# Reading the interface between a minibinder and Prp31

The target is the Nop domain of Xenopus laevis U4/U6 small nuclear ribonucleoprotein Prp31: IAPNLSIIVGASTAAKIMGIAGGLTNLSKMPACNVMLLGAQRKTLTGFSSTSVLPHTGYIYHSEIVQSLPSDLHRKAARLVSAKCTLASRVDSFHENPEGKIGYDLKEEIERKFDKWQE

The starting binder has 88 residues: PSVKRQLRRMALAIIYTFYSLFEDKDDAIDRDGKGAGEKLSHLYKIARKFTEKLEKLFIEIEAATPSQYEKIYIELTETRKEINKALN

Computed backbone of the complex, before any changes:
């Protein structure tokens, strides 16, 4: 279930965000900024801003793909990965590409961005 | 049908382009540093708006009858123009 999403964030994180969203179809309808906050502590959803208290870390922030980076890049990585998860979840909800090819392409794009950030 | 599949592919291409432009803006604002918080907040409001709009279009494509295909094509084309205007 959800092969493209699972390729990007791993089966565990994919299951967590689908579970809290109420299923793949509901997840596929969420804006990326909401997907990023799934599993976060009860802080206001003020959109992105330089709020003085930002423990806004959800399941994606704590996923292996994000945590593999230096800590100063974790927030930026969570934003990028959340956007790709939104796209992957829509592909999965259409039952297109059940072999996960688009998921691998998106993960490669993520990793390419990660490399550019560290140049 | 073939037309519905083409509309899906067009919508996916538009959202792909949207995220690419968004990521470039995000990177540029982050590199600049000055006033980044306000600029990022504005950027994320734009991102939320277009993500929600594109989601509605995906739903419309799946429910579409052949009589609705031209309308959806026009909406996709207009959304692409709006995205480019907002992020370019």
């Amino acid at each position: 279930i959800a092969p493209n999403l699972s390729i990007i964030v791993g089966a565990s994180t994919a299951a967590k965000i689908m579970g809290i969203a109420g299923g793949l179809t509901n997840l596929s309808k969420m804006p990326a900024c909401n997907v990023m906050l799934l599993g976060a502590q009860r802080k206001t959803l003020t959109g992105f801003s330089s709020t003085s208290v930002l423990p806004h870390t959800g399941y994606i922030y704590h996923s292996e793909i994000v945590q593999s980076l230096p800590s100063d890049l974790h927030r930026k990585a969570a934003r990028l990965v959340s956007a790709k998860c939104t796209l992957a979840s829509r592909v999965d909800s259409f039952h297109e590409n059940p072999e996960g090819k688009i998921g691998y392409d998106l993960k490669e794009e993520i990793e390419r961005k990660f490399d550019k950030w560290q140049e | 049908p073939s037309v519905k599949r083409q509309l899906r592919r067009m919508a996916l291409a538009i959202i792909y382009t949207f995220y690419s432009l968004f990521e470039d803006k995000d990177d540029a604002i982050d590199r600049d540093g000055k006033g980044a918080g306000e600029k990022l907040s504005h950027l994320y409001k734009i991102a939320r708006k277009f993500t929600e709009k594109l989601e509605k279009l995906f739903i419309e494509i799946e429910a579409a009858t052949p009589s609705q295909y031209e309308k959806i094509y026009i909406e996709l084309t207009e959304t692409r123009k709006e995205i480019n205007k907002a992020l370019n």

The site on the target is mostly helical. It includes basic residues such as K76, R79, K84, R90 and K113, the acidic E96 and E109, nonpolar residues such as L80, L87 and F94, and a stretch of loop and helix from K29 to C33.

All structures and effects on binding here come from computation, not experiment. Each design makes one swap in the current lead, the best binder so far. At first that is the starting sequence, which cannot be placed reliably on the target.

## 1. Y44->E

Is Y44->E, in binder helix 2, expected to enhance or reduce affinity?

Prediction: Expected to reduce it.

The swap trades an aromatic ring for a negative charge. Neither version settles into a dependable pose, so contacts cannot explain the drop. Y44 stays.

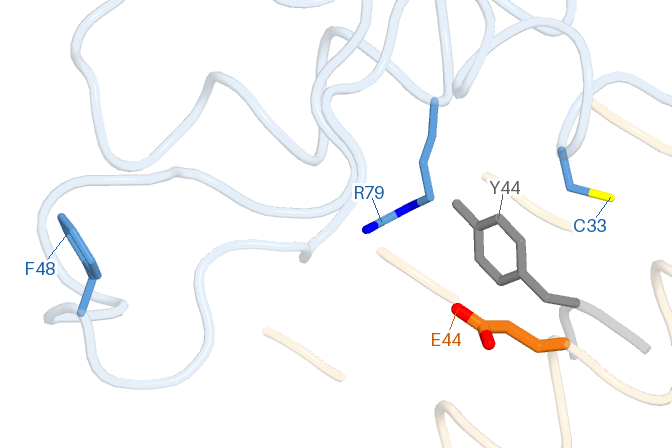
Y44->E, with the old side chain in gray, the new one in orange, and target C33, F48 and R79 in blue. Only one of the repeated predictions is pictured each time, with dashes for its possible hydrogen bonds; the text goes by what most predictions agree on, which may be fewer bonds.

## 2. E52->Y

What is the expected binding outcome of E52->Y, also in helix 2?

Prediction: Probably unchanged binding.

With either the acid or the ring here, the binder's placement remains uncertain. The starting sequence is still the current lead.

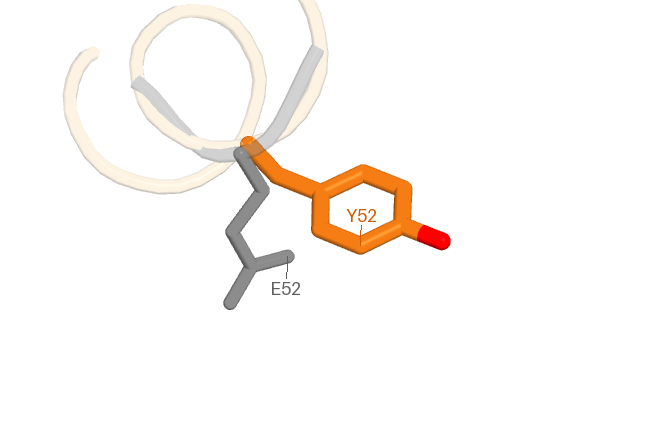
E52->Y, with the old binder superimposed on the new pose.

## 3. A47->Y

In which direction does A47->Y, in helix 2, shift affinity?

Prediction: Upward; affinity likely rises.

The binder now adopts a credible pose, in which Y47 just grazes target A32 and C33. The larger side chain may help seat the helix, though such light contact is an incomplete explanation. This design becomes the current lead.

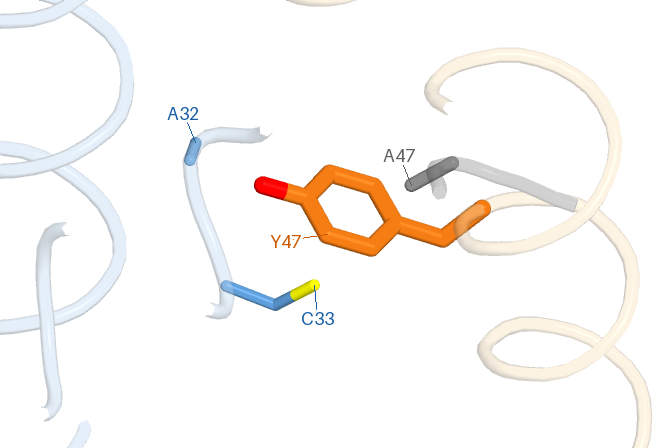
A47->Y beside target A32 and C33.

## 4. D26->E

Should we expect D26->E, in binder helix 1, to enhance or reduce affinity?

Prediction: Expected to enhance it.

D26 forms a salt bridge with target R79. Glutamate, one carbon longer, keeps that bridge and also rests against target K76, so the extra reach may help. Binder Y19 gains packing with target A32, as do binder F22 and Y47 with target R79, although some other contacts lapse. E26 is carried forward.

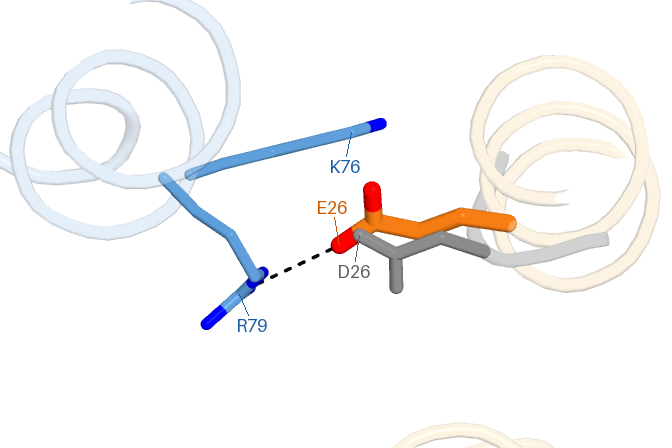
D26->E with target K76 and R79.

## 5. Y44->F

What binding outcome should follow from Y44->F?

Prediction: Probably little change.

Y44 lies against target R79 and hydrogen-bonds to it. Phenylalanine loses the bond but preserves the packing. Together with the earlier glutamate result, this suggests that the ring matters more than the hydroxyl. The current lead keeps Y44.

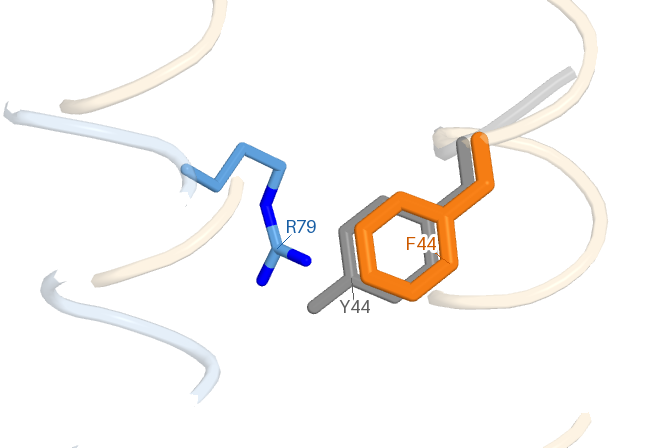
Y44->F next to target R79.

## 6. D27->Q

Which way does D27->Q, in helix 1, move affinity?

Prediction: Sharply downward; affinity likely drops a great deal.

D27 forms salt bridges with target K76 and K113 and a hydrogen bond with target W117. With neutral glutamine, the whole binder loses its reliable placement. The negative charge probably anchors it to this basic patch, and D27 stays.

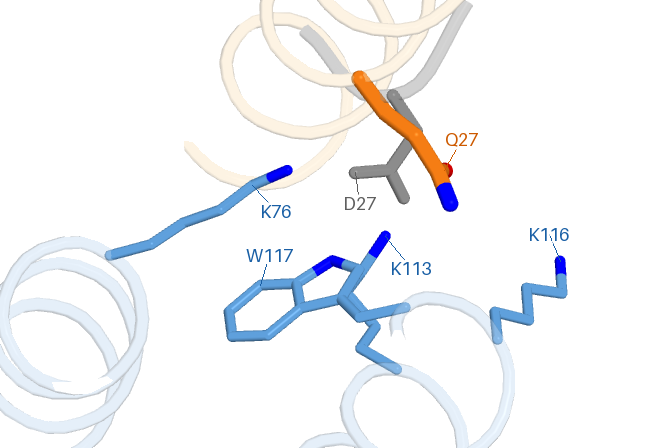
D27->Q among target K76, K113, K116 and W117.

## 7. E23->Y

Is E23->Y, in helix 1, expected to be affinity-enhancing or affinity-reducing?

Prediction: Expected to be reducing.

E23 touches target L80 and pairs with target K84. Tyrosine spreads over target R79, L80 and A83 and hydrogen-bonds to the backbone there, but gives up the salt bridge. The added contact apparently fails to repay that loss, so E23 remains.

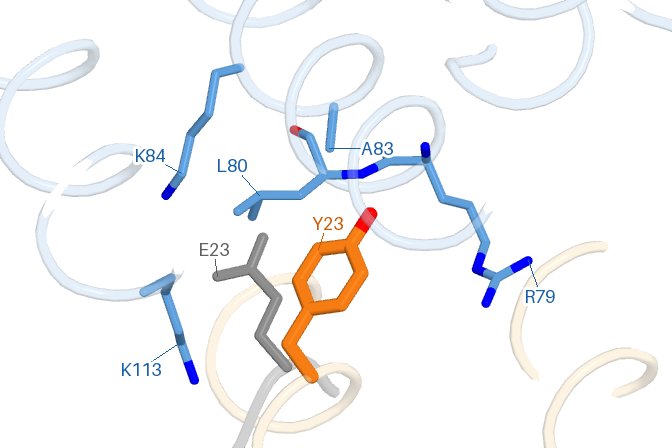
E23->Y with target R79, L80, A83 and K84.

## 8. I59->E

What is the expected effect on binding of I59->E, in helix 2?

Prediction: Probably diminished binding.

I59 only brushes target K29. A glutamate might seem a natural partner for that lysine, yet E59 makes no lasting target contact. Binder Y19 and F22 also lose packing, which may contribute. The swap is dropped.

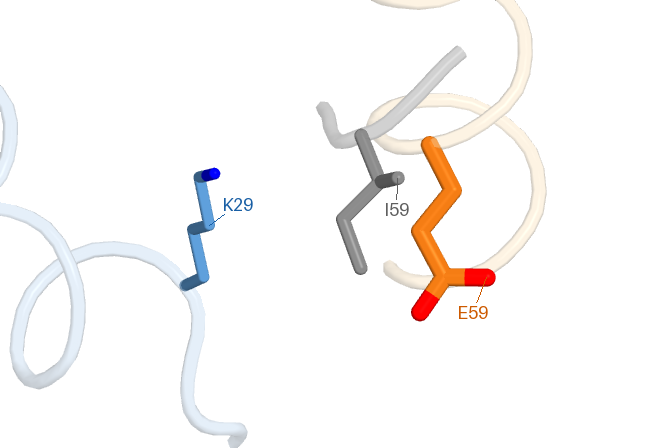
I59->E near target K29.

## 9. R5->H

In which direction does R5->H, early in helix 1, shift affinity?

Prediction: Downward; affinity likely drops.

R5 forms a salt bridge with target E96. Histidine, shorter and mostly uncharged, offers a hydrogen bond instead. Binder R9 takes over the bridge, but seemingly does not compensate. R5 stays.

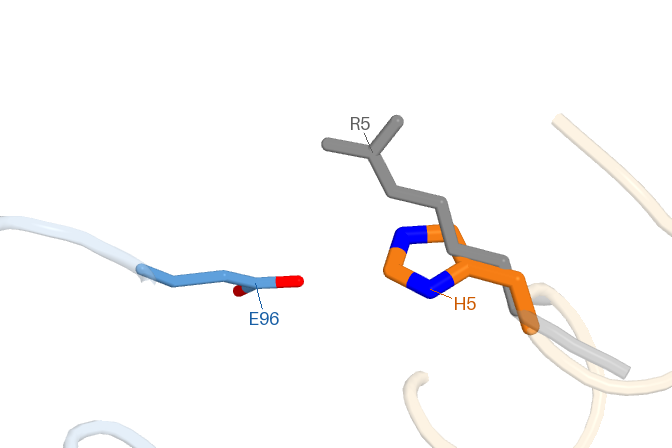
R5->H with target E96.

## 10. Y16->R

Would Y16->R, in helix 1, be expected to enhance or reduce affinity?

Prediction: Expected to reduce it.

Y16 sits against target L87 and E109, hydrogen-bonding to the latter. Arginine still touches the leucine and makes a salt bridge with the glutamate. This partly nonpolar surface may suit a broad ring better than a flexible, charged chain. The current lead is unchanged.

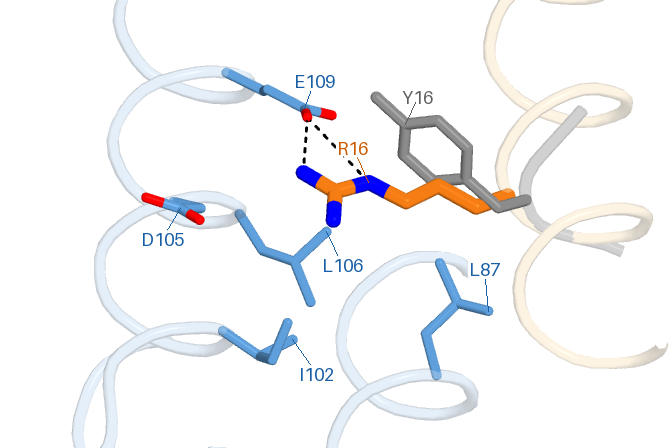
Y16->R amid target L87, I102, D105, L106 and E109.

## 11. E52->N

What binding outcome is expected from E52->N?

Prediction: Probably improved binding.

E52 skims target P31, and asparagine lightly touches both P31 and C33 of the target. Nearby, binder E55 gains a hydrogen bond to the backbone of target M30. These small shifts do not clearly explain the gain. N52 joins the current lead.

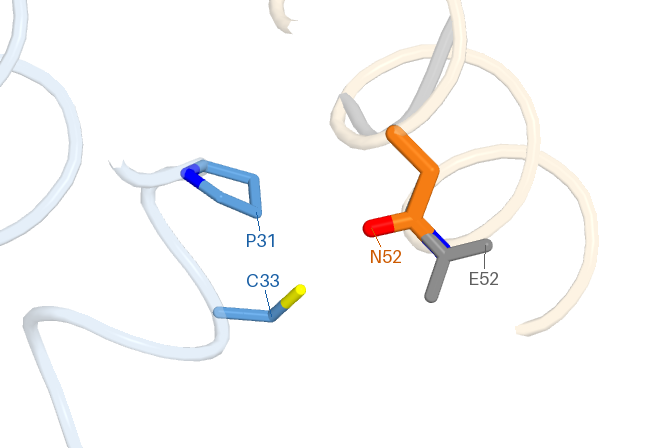
E52->N beside target P31 and C33.

## 12. R5->Q

Which way does R5->Q move affinity?

Prediction: Downward; affinity likely falls.

Like histidine, glutamine replaces the salt bridge to target E96 with a hydrogen bond, and binder R9 again steps in. Both results point to a preference for a long, positive side chain at position 5, so R5 is kept.

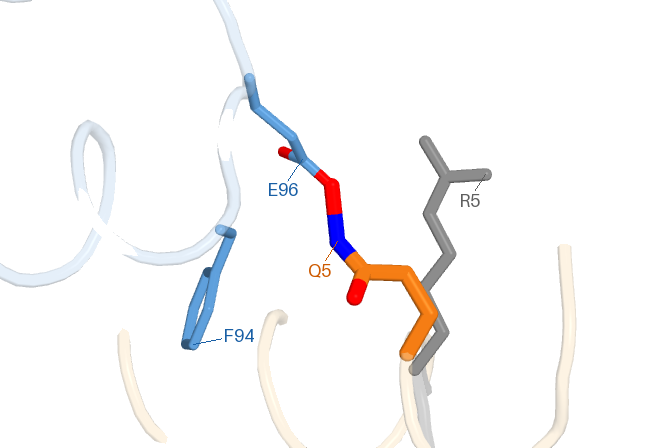
R5->Q with target F94 and E96.

## 13. E55->A

Is E55->A, in helix 2, expected to enhance or reduce affinity?

Prediction: Expected to enhance it greatly.

E55 looks well engaged: it lies along target K29, M30 and P31, bonds to the backbone there, and pairs with target R90. Alanine retains only the proline contact, while binder Y19 gains a hydrogen bond to target T86. Perhaps fitting a large, charged group here costs more than its contacts return, whereas a small, helix-friendly residue fits easily. A55 is carried forward.

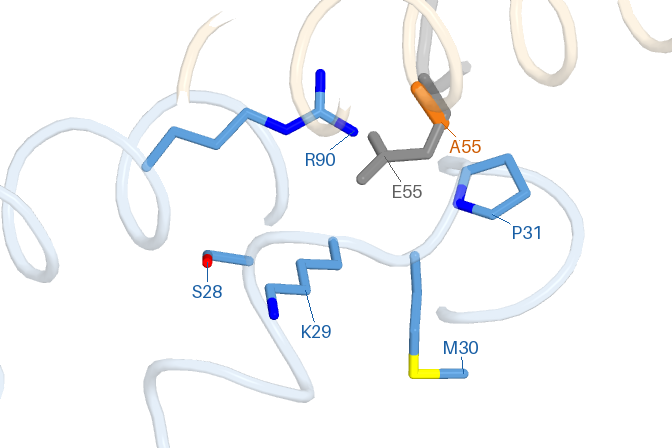
E55->A with target K29, M30, P31 and R90.

## 14. Y16->W

What is the expected binding outcome of Y16->W?

Prediction: Probably about the same binding.

Tryptophan preserves tyrosine's contacts with target L87 and E109, including the hydrogen bond, and extends to target I102 and L106. Either aromatic hydrogen-bond donor seems to serve, with no clear reward for extra bulk. Y16 stays.

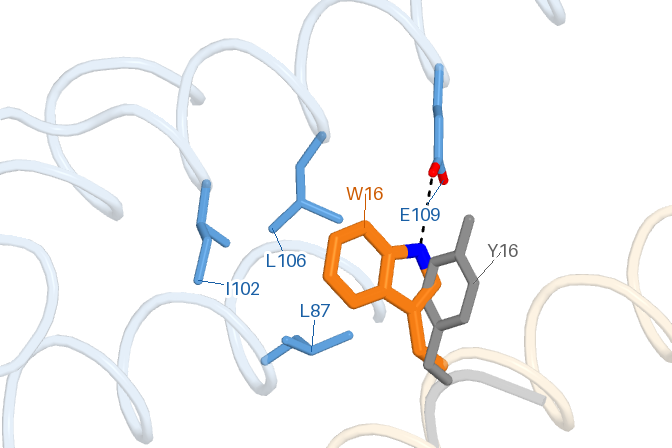
Y16->W against target L87, I102, L106 and E109.

## 15. I15->E

In which direction does I15->E, in helix 1, shift affinity?

Prediction: Upward; affinity likely rises.

I15 makes only glancing contact with target L87 and R90. Glutamate lies against the leucine and forms a salt bridge with the arginine. It plausibly restores the charge pairing given up with binder E55, from a more suitable position. This design becomes the current lead.

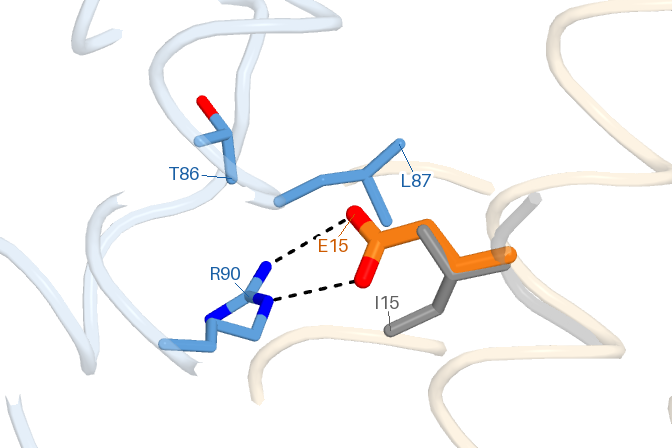
I15->E with target T86, L87 and R90.

## 16. T51->F

What should T51->F, in helix 2, do to binding?

Prediction: Probably leave it unchanged.

T51 rests on target A32, whereas phenylalanine meets target P31 and C33. Binder N52 and Y47 lose their respective contacts with those residues, so the ring may merely redistribute the packing. T51 stays.

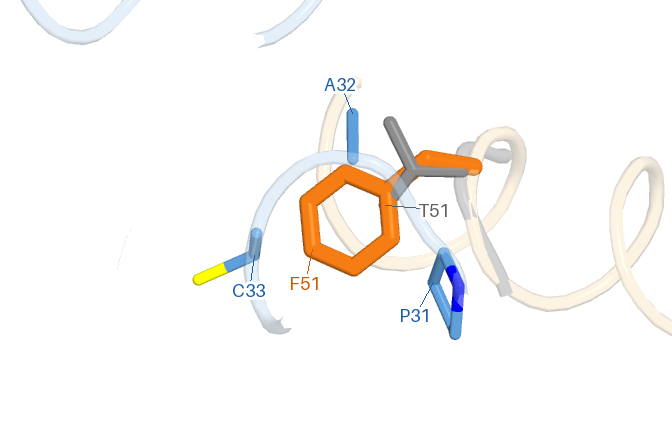
T51->F beside target P31, A32 and C33.

## What the target wants from a binder

The best design overall carries I15->E, D26->E, A47->Y, E52->N and E55->A. It has a confidently modelled interface and is predicted to bind far better than the start.

Its sequence is: PSVKRQLRRMALAIEYTFYSLFEDKEDAIDRDGKGAGEKLSHLYKIYRKFTNKLAKLFIEIEAATPSQYEKIYIELTETRKEINKALN

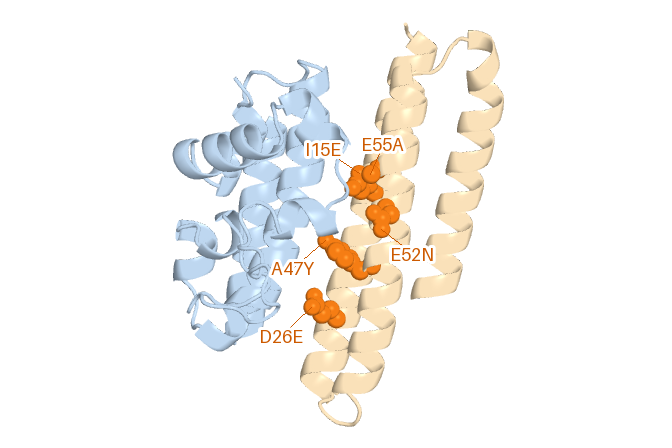
The final complex, with the target in pale blue, the binder in pale orange, and side chains that differ from the start as orange spheres.

Along binder helix 1, the predictions favor matching charges. Acids at 23, 26 and 27 meet target K84, R79, K76 and K113, with D27 appearing especially important. Binder E15 pairs with target R90, and binder R5 with target E96. Position 16 suits tyrosine or tryptophan against target L87 and E109. Binder L12, Y19 and F22 add packing, though no swap tests them.

On helix 2, the predictions favor aromatic rings at 44 and 47 near target R79, asparagine at 52 and a small alanine at 55 beside target P31, and isoleucine at 59. They argue against glutamate at 44, 55 or 59, arginine at 16, and removing the charge at 5, 23 or 27. Extra bulk at 16 or 51 brings no predicted gain.